# Nanobody substitutions against a thioredoxin-like fold protein

The target is a thioredoxin-like fold domain-containing protein from Alphaproteobacteria.

Target sequence: MLPLAPVAPRATEKPEPPRNDDGLHTQPWFHESFLDLKEDLTEAEKAGKSLAVMFEQRGCPYCKEMHVTNLSDPEIASYIQKHFLVVQLNLYGARTVTDFDGKELEERALARRWGVNFTPTIYYFVPPAAALAGKDGGSAAAWKLIGYWKPFHFHQTFAYVHERAYAAPGGFQKWLGERAEKLRAEGKDVRLW

Starting nanobody, numbered sequentially along the chain: QVQLVESGGGLVQAGGSLRLSCAASERIDDDSTMGWFRQAPGKEREFVAAIIWIGGITDYADSVKGRFTISRDNNKNTISLQMNSLKPEDTAVYYCAALRGISHTLFEDEVDHWGQGTQVTVSS

This is the structural model for those sequences.
């Protein structure tokens, strides 16, 4: 009599990403920064990447949705990892961060300095790192994202920055409309979630 | 259930001004984003302006930046759109929009509630 092999239970959903000591969700591919943002952008530049600085907080339902849905999507995660180093900061955190002008501030004080009032909030910085030297990162960022955007729009914010599209007139809304129309003309399904 | 009612539309000559208002039937939650879209004949509905209810962070379509101003009035539970230096290209039905959630802009396919629209016609 041949023994029946047990049927392994099928995974029904992606596992919830782990939380760090501050209670923030994390991704294994988030950059392990020494919290000197100019050095982080310099390291990104050497790797042919840009820098994304994410502000999050404990118990933030939109931050959780970003991690569970957006950052756990293989296509989105792959795109971000290819083109960005991601540094996570705690809106209410106490770790010392060095801003691009060399000022040392706790995470919460840096968030206040940059005017971060909502989570998630992402600030995008592009090379060359030398161009940001001596500057307040809040005013020197190439672009920023406030709040939770569904997967397609969220993905396109990284594309917008990577392609330097913020430098052209028309802004994100115009650029996205043209991009979505192009994707539809190619027969691709433009998904919101 | 939130209902949105626009007012203030009408006919105006090029170079003129109009002020649209949108009243919400219920108090707007602090974590809401509101705004305006418009649809010209034969065109897709397009983004015009957005405002995060608390804090007042705004965004504008490039075509209206510098000419249109979105604002809110917490006491009256309304948003407004001041439209200056109007052009014939601004002729459209203007729709009030609301999203439950913080976003510094609005996407048509993420809007939770729409108004019925108000016609704005700019003659040359």
């Amino acid at each position: 009599m041949l023994p029946l092999a047990p049927v392994a239970p099928r995974a029904t959903e992606k596992p919830e990403p782990p939380r760090n000591d501050d209670g923030l969700h994390t991704q294994p591919w988030f950059h392990e920064s020494f919290l000197d943002l100019k050095e982080d952008l310099t390291e990104a530049e050497k790797a042919g990447k840009s820098l994304a600085v994410m502000f999050e907080q404990r118990g933030c339902p939109y931050c959780k949705e970003m991690h569970v849905t957006n950052l756990s999507d293989p296509e989105i995660a792959s795109y971000i990892q290819k083109h960005f180093l991601v540094v996570q900061l705690n809106l209410y955190g106490a770790r010392t961060v060095t801003d691009f002008d060399g000022k040392e501030l706790e995470e919460r004080a840096l968030a206040r300095r940059w005017g971060v009032n909502f989570t998630p909030t992402i600030y995008y910085f592009v090379p060359p790192a030398a161009a940001l030297a001596g500057k307040d990162g809040g005013s020197a960022a190439a672009w920023k994202l406030i709040g939770y955007w569904k997967p397609f729009h969220f993905h396109q914010t990284f594309a917008y920055v990577h392609e330097r599209a913020y430098a052209a007139p028309g802004g994100f809304q115009k650029w996205l409309g043209e991009r979505a129309e192009k994707l539809r003309a190619e027969g691709k399904d433009v998904r919101l979630w | 259930q939130v209902q949105l009612v626009e007012s203030g539309g009408g006919l105006v000559q090029a170079g003129g001004s109009l002020r649209l208002s949108c009243a919400a039937s219920e108090r707007i939650d602090d974590d809401s984003t509101m705004g305006w879209f418009r649809q010209a004949p034969g065109k897709e509905r397009e983004f015009v302006a957005a405002i995060i209810w608390i804090g007042g962070i705004t965004d504008y379509a490039d075509s209206v930046k510098g000419r249109f101003t979105i604002s809110r009035d917490n006491n009256k539970n309304t948003i407004s759109l001041q439209m200056n230096s109007l052009k014939p290209e601004d002729t459209a039905v203007y729709y009030c929009a609301a999203l439950r959630g913080i976003s510094h802009t609005l996407f048509e396919d993420e809007v939770d509630h729409w108004g019925q629209g108000t016609q704005v016609t700019v003659s040359s």

Every structure and effect described here comes from computational prediction, not measurement.

## Round 1: Thr105Asp + Asp109Ala

In the binder's CDR3 loop, Thr105 rests on target Trp149 and hydrogen-bonds to Gln173, while Asp109 touches target Leu192. In which direction does Thr105Asp + Asp109Ala shift affinity?

Result: Downward; predicted affinity drops sharply, and the starting design remains the running best. No reliable binding arrangement emerges. A charge beside Trp149 may be costly, but neither substitution is tested alone.

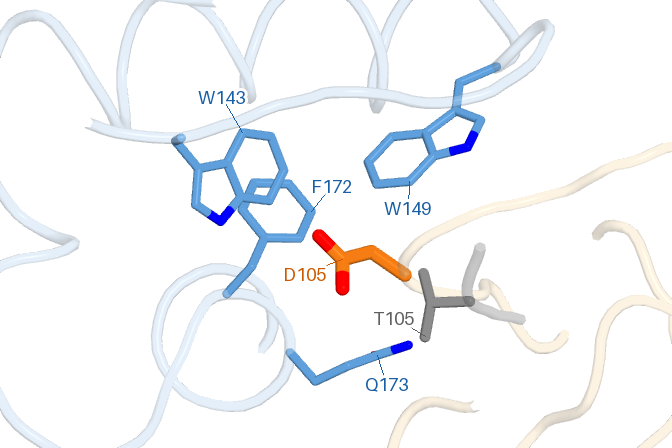
Thr105Asp overlaid on the earlier pose, with the old side chain gray, the new one orange and target residues, including Trp149 and Gln173, blue. Dashes in these pictures mark polar contacts in a single prediction; the description keeps to bonds found in a majority of the models.

## Round 2: His104Trp

CDR3's His104 lies against target Leu145, Ile146 and Trp149 and hydrogen-bonds to the Ile146 backbone. Does His104Trp gain or lose affinity relative to the running best?

Result: It loses much of its predicted affinity and is discarded. The binder cannot be placed with confidence, perhaps because the indole is too bulky to fit beside the target strand.

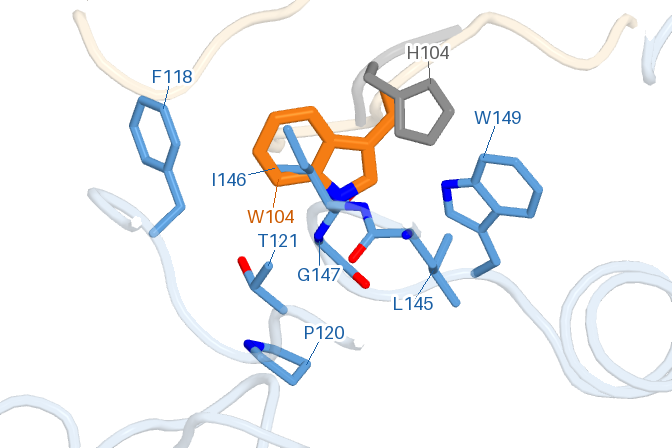
His104Trp overlaid on the earlier pose, near target Leu145, Ile146 and Trp149.

## Round 3: Ile54Trp

Ile54, in the binder's CDR2, contacts target Phe118. How would Ile54Trp change the interaction?

Result: It is predicted to weaken it greatly, leaving no dependable pose, so Ile54 stays. Binder Ile52, Ile57 and Ile102 also gather around Phe118, and tryptophan may overcrowd this hydrophobic cluster.

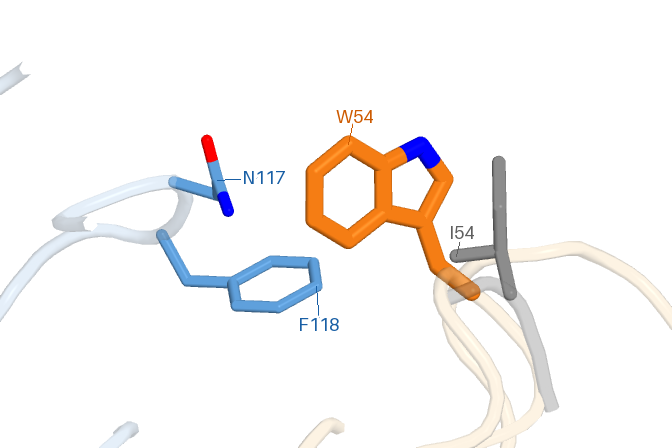
Ile54Trp overlaid on the earlier pose, beside target Asn117 and Phe118.

## Round 4: Phe107Gln

CDR3's Phe107 sits among target Trp149, His153, Phe172, Gln173 and Leu176. Say we introduce Phe107Gln: gain, loss or no real change in binding?

Result: A large predicted loss, with no convincing complex, and the variant is dropped. A polar amide probably cannot replace a phenyl ring in this largely aromatic pocket.

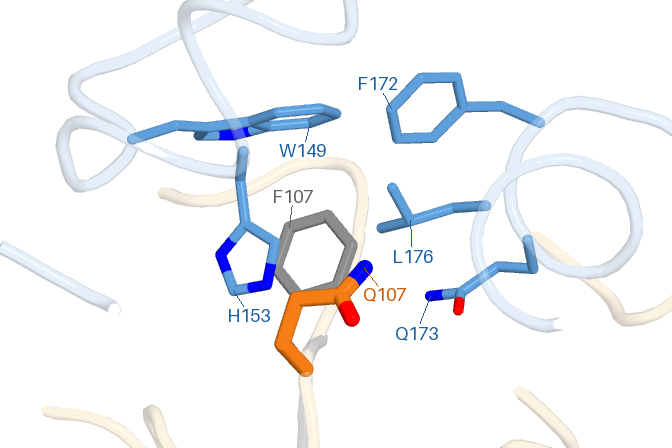
Phe107Gln overlaid on the earlier pose, among target Trp149, His153 and Phe172.

## Round 5: Gly101Trp

CDR3's Gly101 only grazes target Tyr62. Does the Gly101Trp variant bind more tightly than the running best?

Result: No, it is predicted to bind far less tightly, and Gly101 stays. The variant's placement is uncertain, and glycine's faint contact does not explain the loss. The loop may need glycine's small size or backbone freedom.

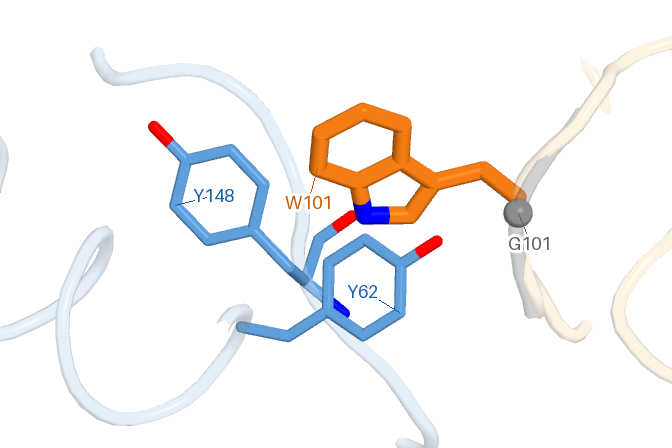
Gly101Trp overlaid on the earlier pose, near target Tyr62 and Tyr148.

## Round 6: Gly101Asn + Ser103Tyr

Along CDR3 from Gly101, which brushes target Tyr62, Ser103 hydrogen-bonds to target Trp149. Which way does Gly101Asn + Ser103Tyr move affinity?

Result: Steeply downward in the prediction, so neither is kept. No trustworthy pose remains. Losing glycine's flexibility or exchanging serine's compact hydroxyl for a large ring could each be responsible.

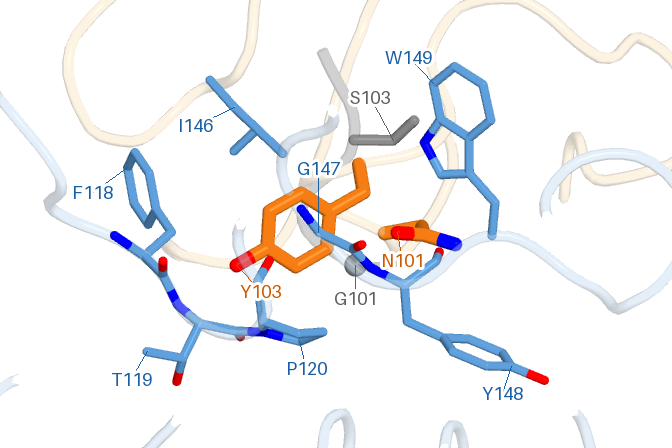
Gly101Asn + Ser103Tyr overlaid on the earlier pose, near target Phe118, Tyr148 and Trp149.

## Round 7: Ser103Leu + Phe107Trp

Binder Ser103 hydrogen-bonds to target Trp149, which also lines the pocket around binder Phe107. Does Ser103Leu + Phe107Trp gain or lose affinity?

Result: It loses heavily in computed affinity, lacks a clear binding mode and is set aside. Leucine has no hydroxyl and tryptophan may overfill the pocket, though their effects cannot be separated.

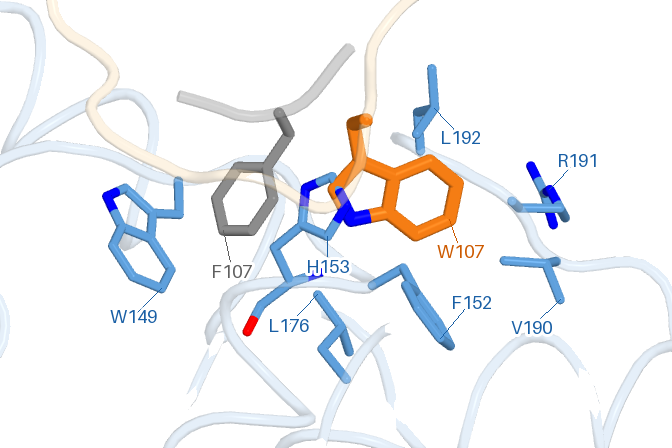
Phe107Trp overlaid on the earlier pose, among target Trp149, His153 and Leu176.

## Round 8: Gly101Pro + Thr105Leu

Binder Gly101 skims target Tyr62, and binder Thr105 meets target Trp149 and Gln173. What would Gly101Pro + Thr105Leu do to the interaction?

Result: It would weaken the modelled interaction severely, with no reliable pose, and the pair is rejected. Proline restricts the backbone and leucine cannot make threonine's hydrogen bond; either might account for the loss.

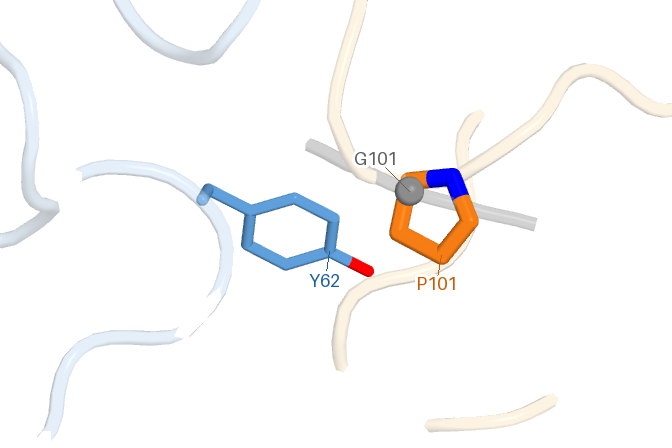
Gly101Pro overlaid on the earlier pose, near target Tyr62.

## Round 9: Ser103Asp + Thr105Ser

Binder Ser103 and Thr105 hydrogen-bond to target Trp149 and Gln173, respectively. Suppose we make Ser103Asp + Thr105Ser: gain, loss or no real change?

Result: A large loss is predicted, the complex is poorly defined, and neither substitution carries forward. Possible causes are a partly buried charge at 103 and the missing threonine methyl group near Trp149.

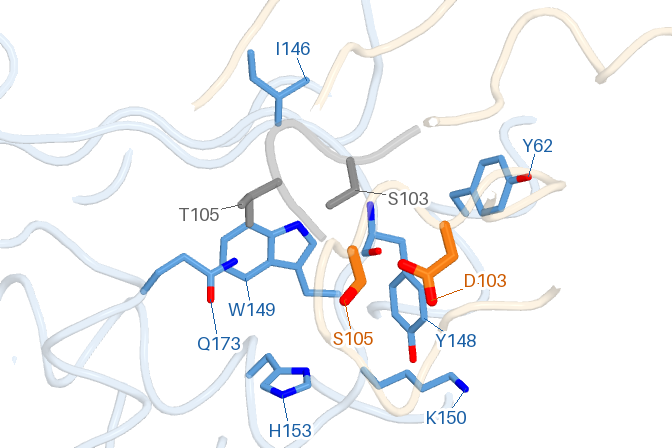
Ser103Asp + Thr105Ser overlaid on the earlier pose, near target Tyr148, Trp149 and Gln173.

## Round 10: Gly101Tyr + Phe107Val

Binder Gly101 lightly contacts target Tyr62, while binder Phe107 occupies the pocket beside target Trp149. Does Gly101Tyr + Phe107Val bind more tightly?

Result: No, far weaker binding is expected, and the starting design is still the running best. Without a credible pose, the cause is unclear: valine may underfill the pocket, or tyrosine may distort the loop.

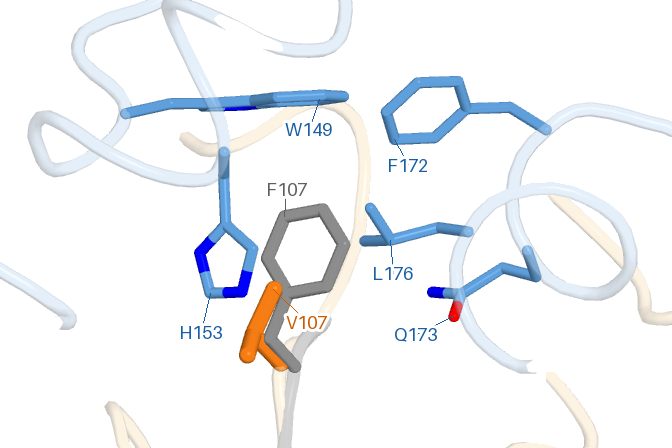
Phe107Val overlaid on the earlier pose, among target Trp149, Phe172 and Leu176.

## Round 11: His104Gln

Binder His104 touches target Leu145, Ile146 and Trp149, hydrogen-bonding to the Ile146 backbone. In which direction does His104Gln shift affinity?

Result: Upward; predicted affinity rises, and this variant becomes the running best. Gln104 hydrogen-bonds to the backbone of target Lys144 as well as Ile146, while still lying against Leu145 and Trp149. Its flexible amide, both donor and acceptor, probably matches the strand's backbone better than a ring does.

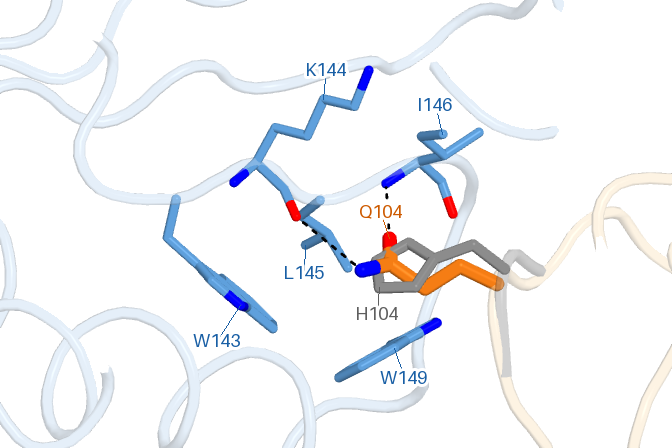
His104Gln beside target Lys144, Leu145, Ile146 and Trp149.

## Round 12: Asp31Trp

Asp31, in the binder's CDR1, touches and hydrogen-bonds to target Tyr62. Does Asp31Trp gain or lose affinity?

Result: Neither; predicted affinity is roughly conserved, and the running best keeps Asp31. Trp31 contacts target Phe118 instead, so new packing may offset the lost interaction with Tyr62.

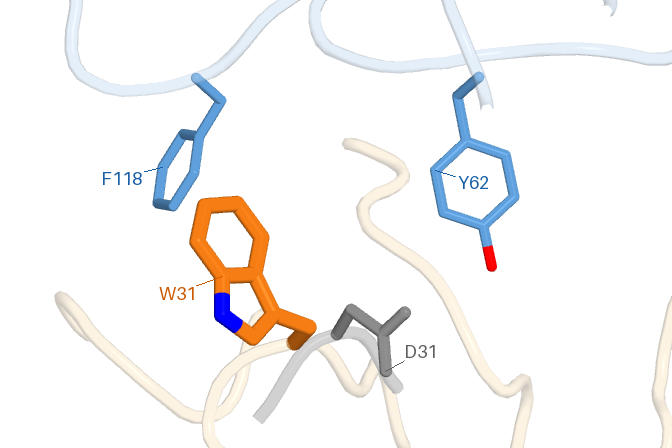
Asp31Trp with target Tyr62 and Phe118.

## Round 13: Phe107Lys

The ring of binder Phe107 contacts target residues including Trp149, Phe172 and Leu176. How would Phe107Lys change the interaction?

Result: It would greatly weaken predicted binding, leaving the pose unresolved, so Phe107 stays. Burying a charge here is probably unfavorable, and lysine, like glutamine, offers no flat nonpolar face.

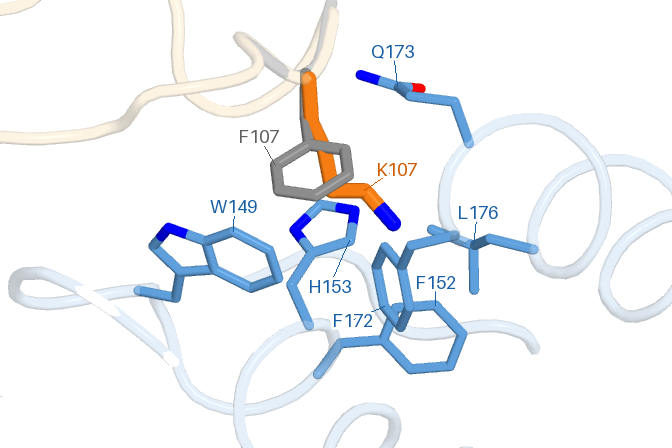
Phe107Lys overlaid on the earlier pose, among target Trp149, His153 and Phe172.

## Round 14: Leu99Arg + Glu110Tyr

In CDR3, Leu99 has no consistent target contact. Glu110 lies against target Lys150 and His153, hydrogen-bonding to His153 and the Lys150 backbone. Say we build Leu99Arg + Glu110Tyr: gain, loss or no real change?

Result: A large predicted gain, and both enter the running best. Tyr110 preserves those contacts and adds packing against target Trp149, while Arg99 just reaches target Tyr148. Binder Asp109 leaves target Leu192, and its backbone hydrogen-bonds to Lys150. Added aromatic packing is a plausible contributor, but neither substitution can be credited alone.

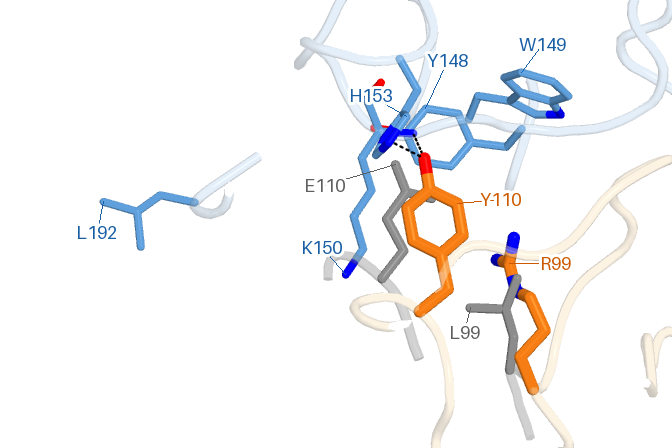
Leu99Arg + Glu110Tyr with target Tyr148, Trp149, Lys150 and His153.

## Round 15: Arg100Gly

CDR3's Arg100 makes marginal contact with target Tyr62. Does Arg100Gly bind more tightly than the running best?

Result: No, modelled binding is much weaker, and Arg100 is retained. The binder adopts a different pose, with Gly100 grazing target Phe118. Such light contacts do not explain the drop; glycine here may loosen the loop's shape.

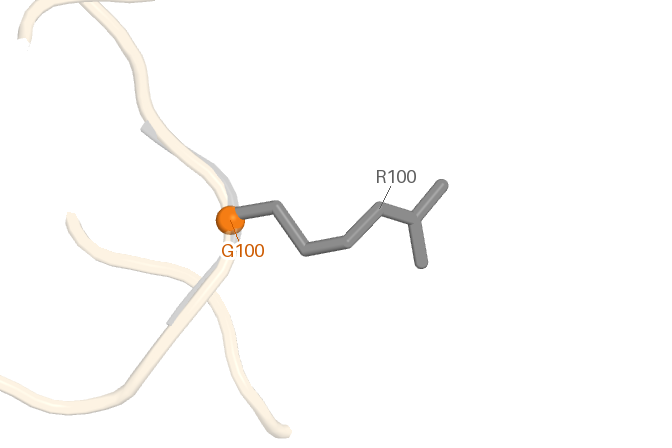
Arg100Gly with the old binder overlaid on the new pose, and no target residue near enough to draw.

## Round 16: Leu106Phe

CDR3's Leu106 hydrogen-bonds through its backbone to target Gln173. Which way does Leu106Phe shift affinity?

Result: Downward; computed affinity falls, so Leu106 stays. Phe106 keeps the same backbone bond, and the contacts leave the loss unexplained.

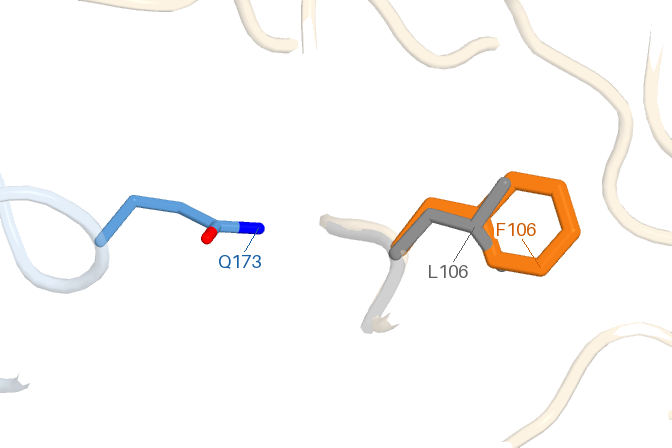
Leu106Phe beside target Gln173.

## Round 17: Asp109Ser + Tyr110Trp

The backbone of binder Asp109 hydrogen-bonds to target Lys150. Binder Tyr110 covers target Trp149, Lys150 and His153, hydrogen-bonding to His153 and the Lys150 backbone. Does Asp109Ser + Tyr110Trp gain or lose affinity?

Result: It gains predicted affinity and becomes the running best. Ser109 contacts target Leu192, and Trp110 keeps the packing and the His153 bond, although the hydrogen bonds to Lys150 disappear. Binder Gln104 adds a backbone-to-backbone bond with target Ile146. The pair may seat the loop better, but the share of each is unknown.

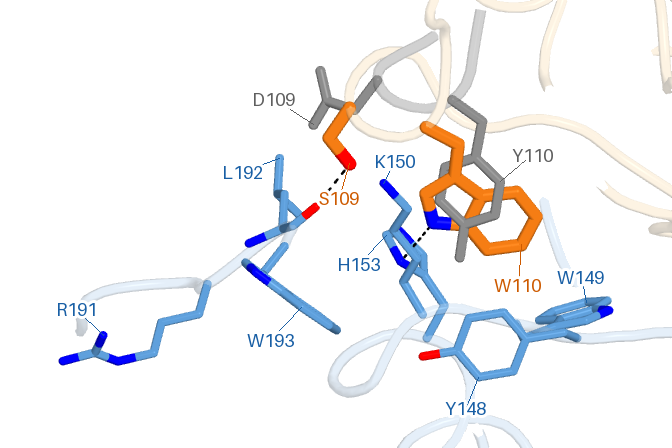
Asp109Ser + Tyr110Trp with target Trp149, Lys150, His153 and Leu192.

## The final design: Leu99Arg + His104Gln + Asp109Ser + Glu110Trp

The best design overall is: QVQLVESGGGLVQAGGSLRLSCAASERIDDDSTMGWFRQAPGKEREFVAAIIWIGGITDYADSVKGRFTISRDNNKNTISLQMNSLKPEDTAVYYCAARRGISQTLFESWVDHWGQGTQVTVSS

It is predicted to bind far better than the starting nanobody, through a confidently modelled interface. In this complex, binder Arg99 and the backbone of Ile102 hydrogen-bond to the backbone of target Tyr148, and framework Asp62 forms a salt bridge with target Lys174.

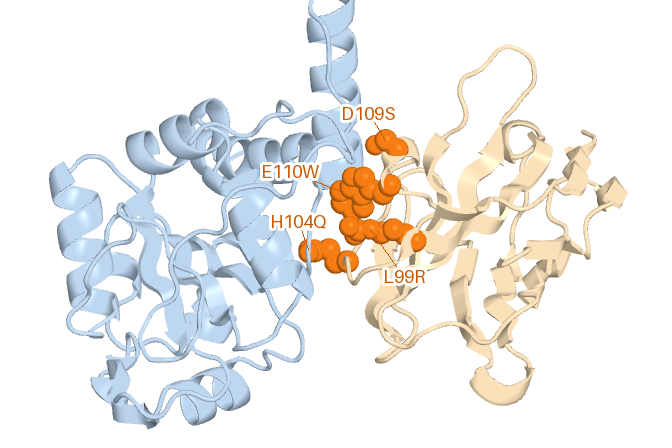
The final complex, with the target pale blue, the binder pale orange and side chains that differ from the start as orange spheres.

## What this target wants from a binder

The predictions favor a CDR3 that surrounds target Trp149. Binder position 107 suits phenylalanine in the neighboring pocket, and position 104 suits glutamine, whose amide can bond to the target strand. At 110, the better designs carry an aromatic ring that also hydrogen-bonds to target His153, though those gains come jointly with Arg99 or Ser109. Binder isoleucines 52, 54, 57 and 102 supply a nonpolar patch for target Phe118.

The predictions also favor keeping the binder's small hydroxyl residues Ser103 and Thr105, on the evidence of paired substitutions only. They disfavor polar or charged replacements at 107, tryptophan at 54 or 104, and phenylalanine at 106. Arg100 and Gly101 appear best left alone: they hardly contact the target, yet every variant that alters them is predicted to bind far worse.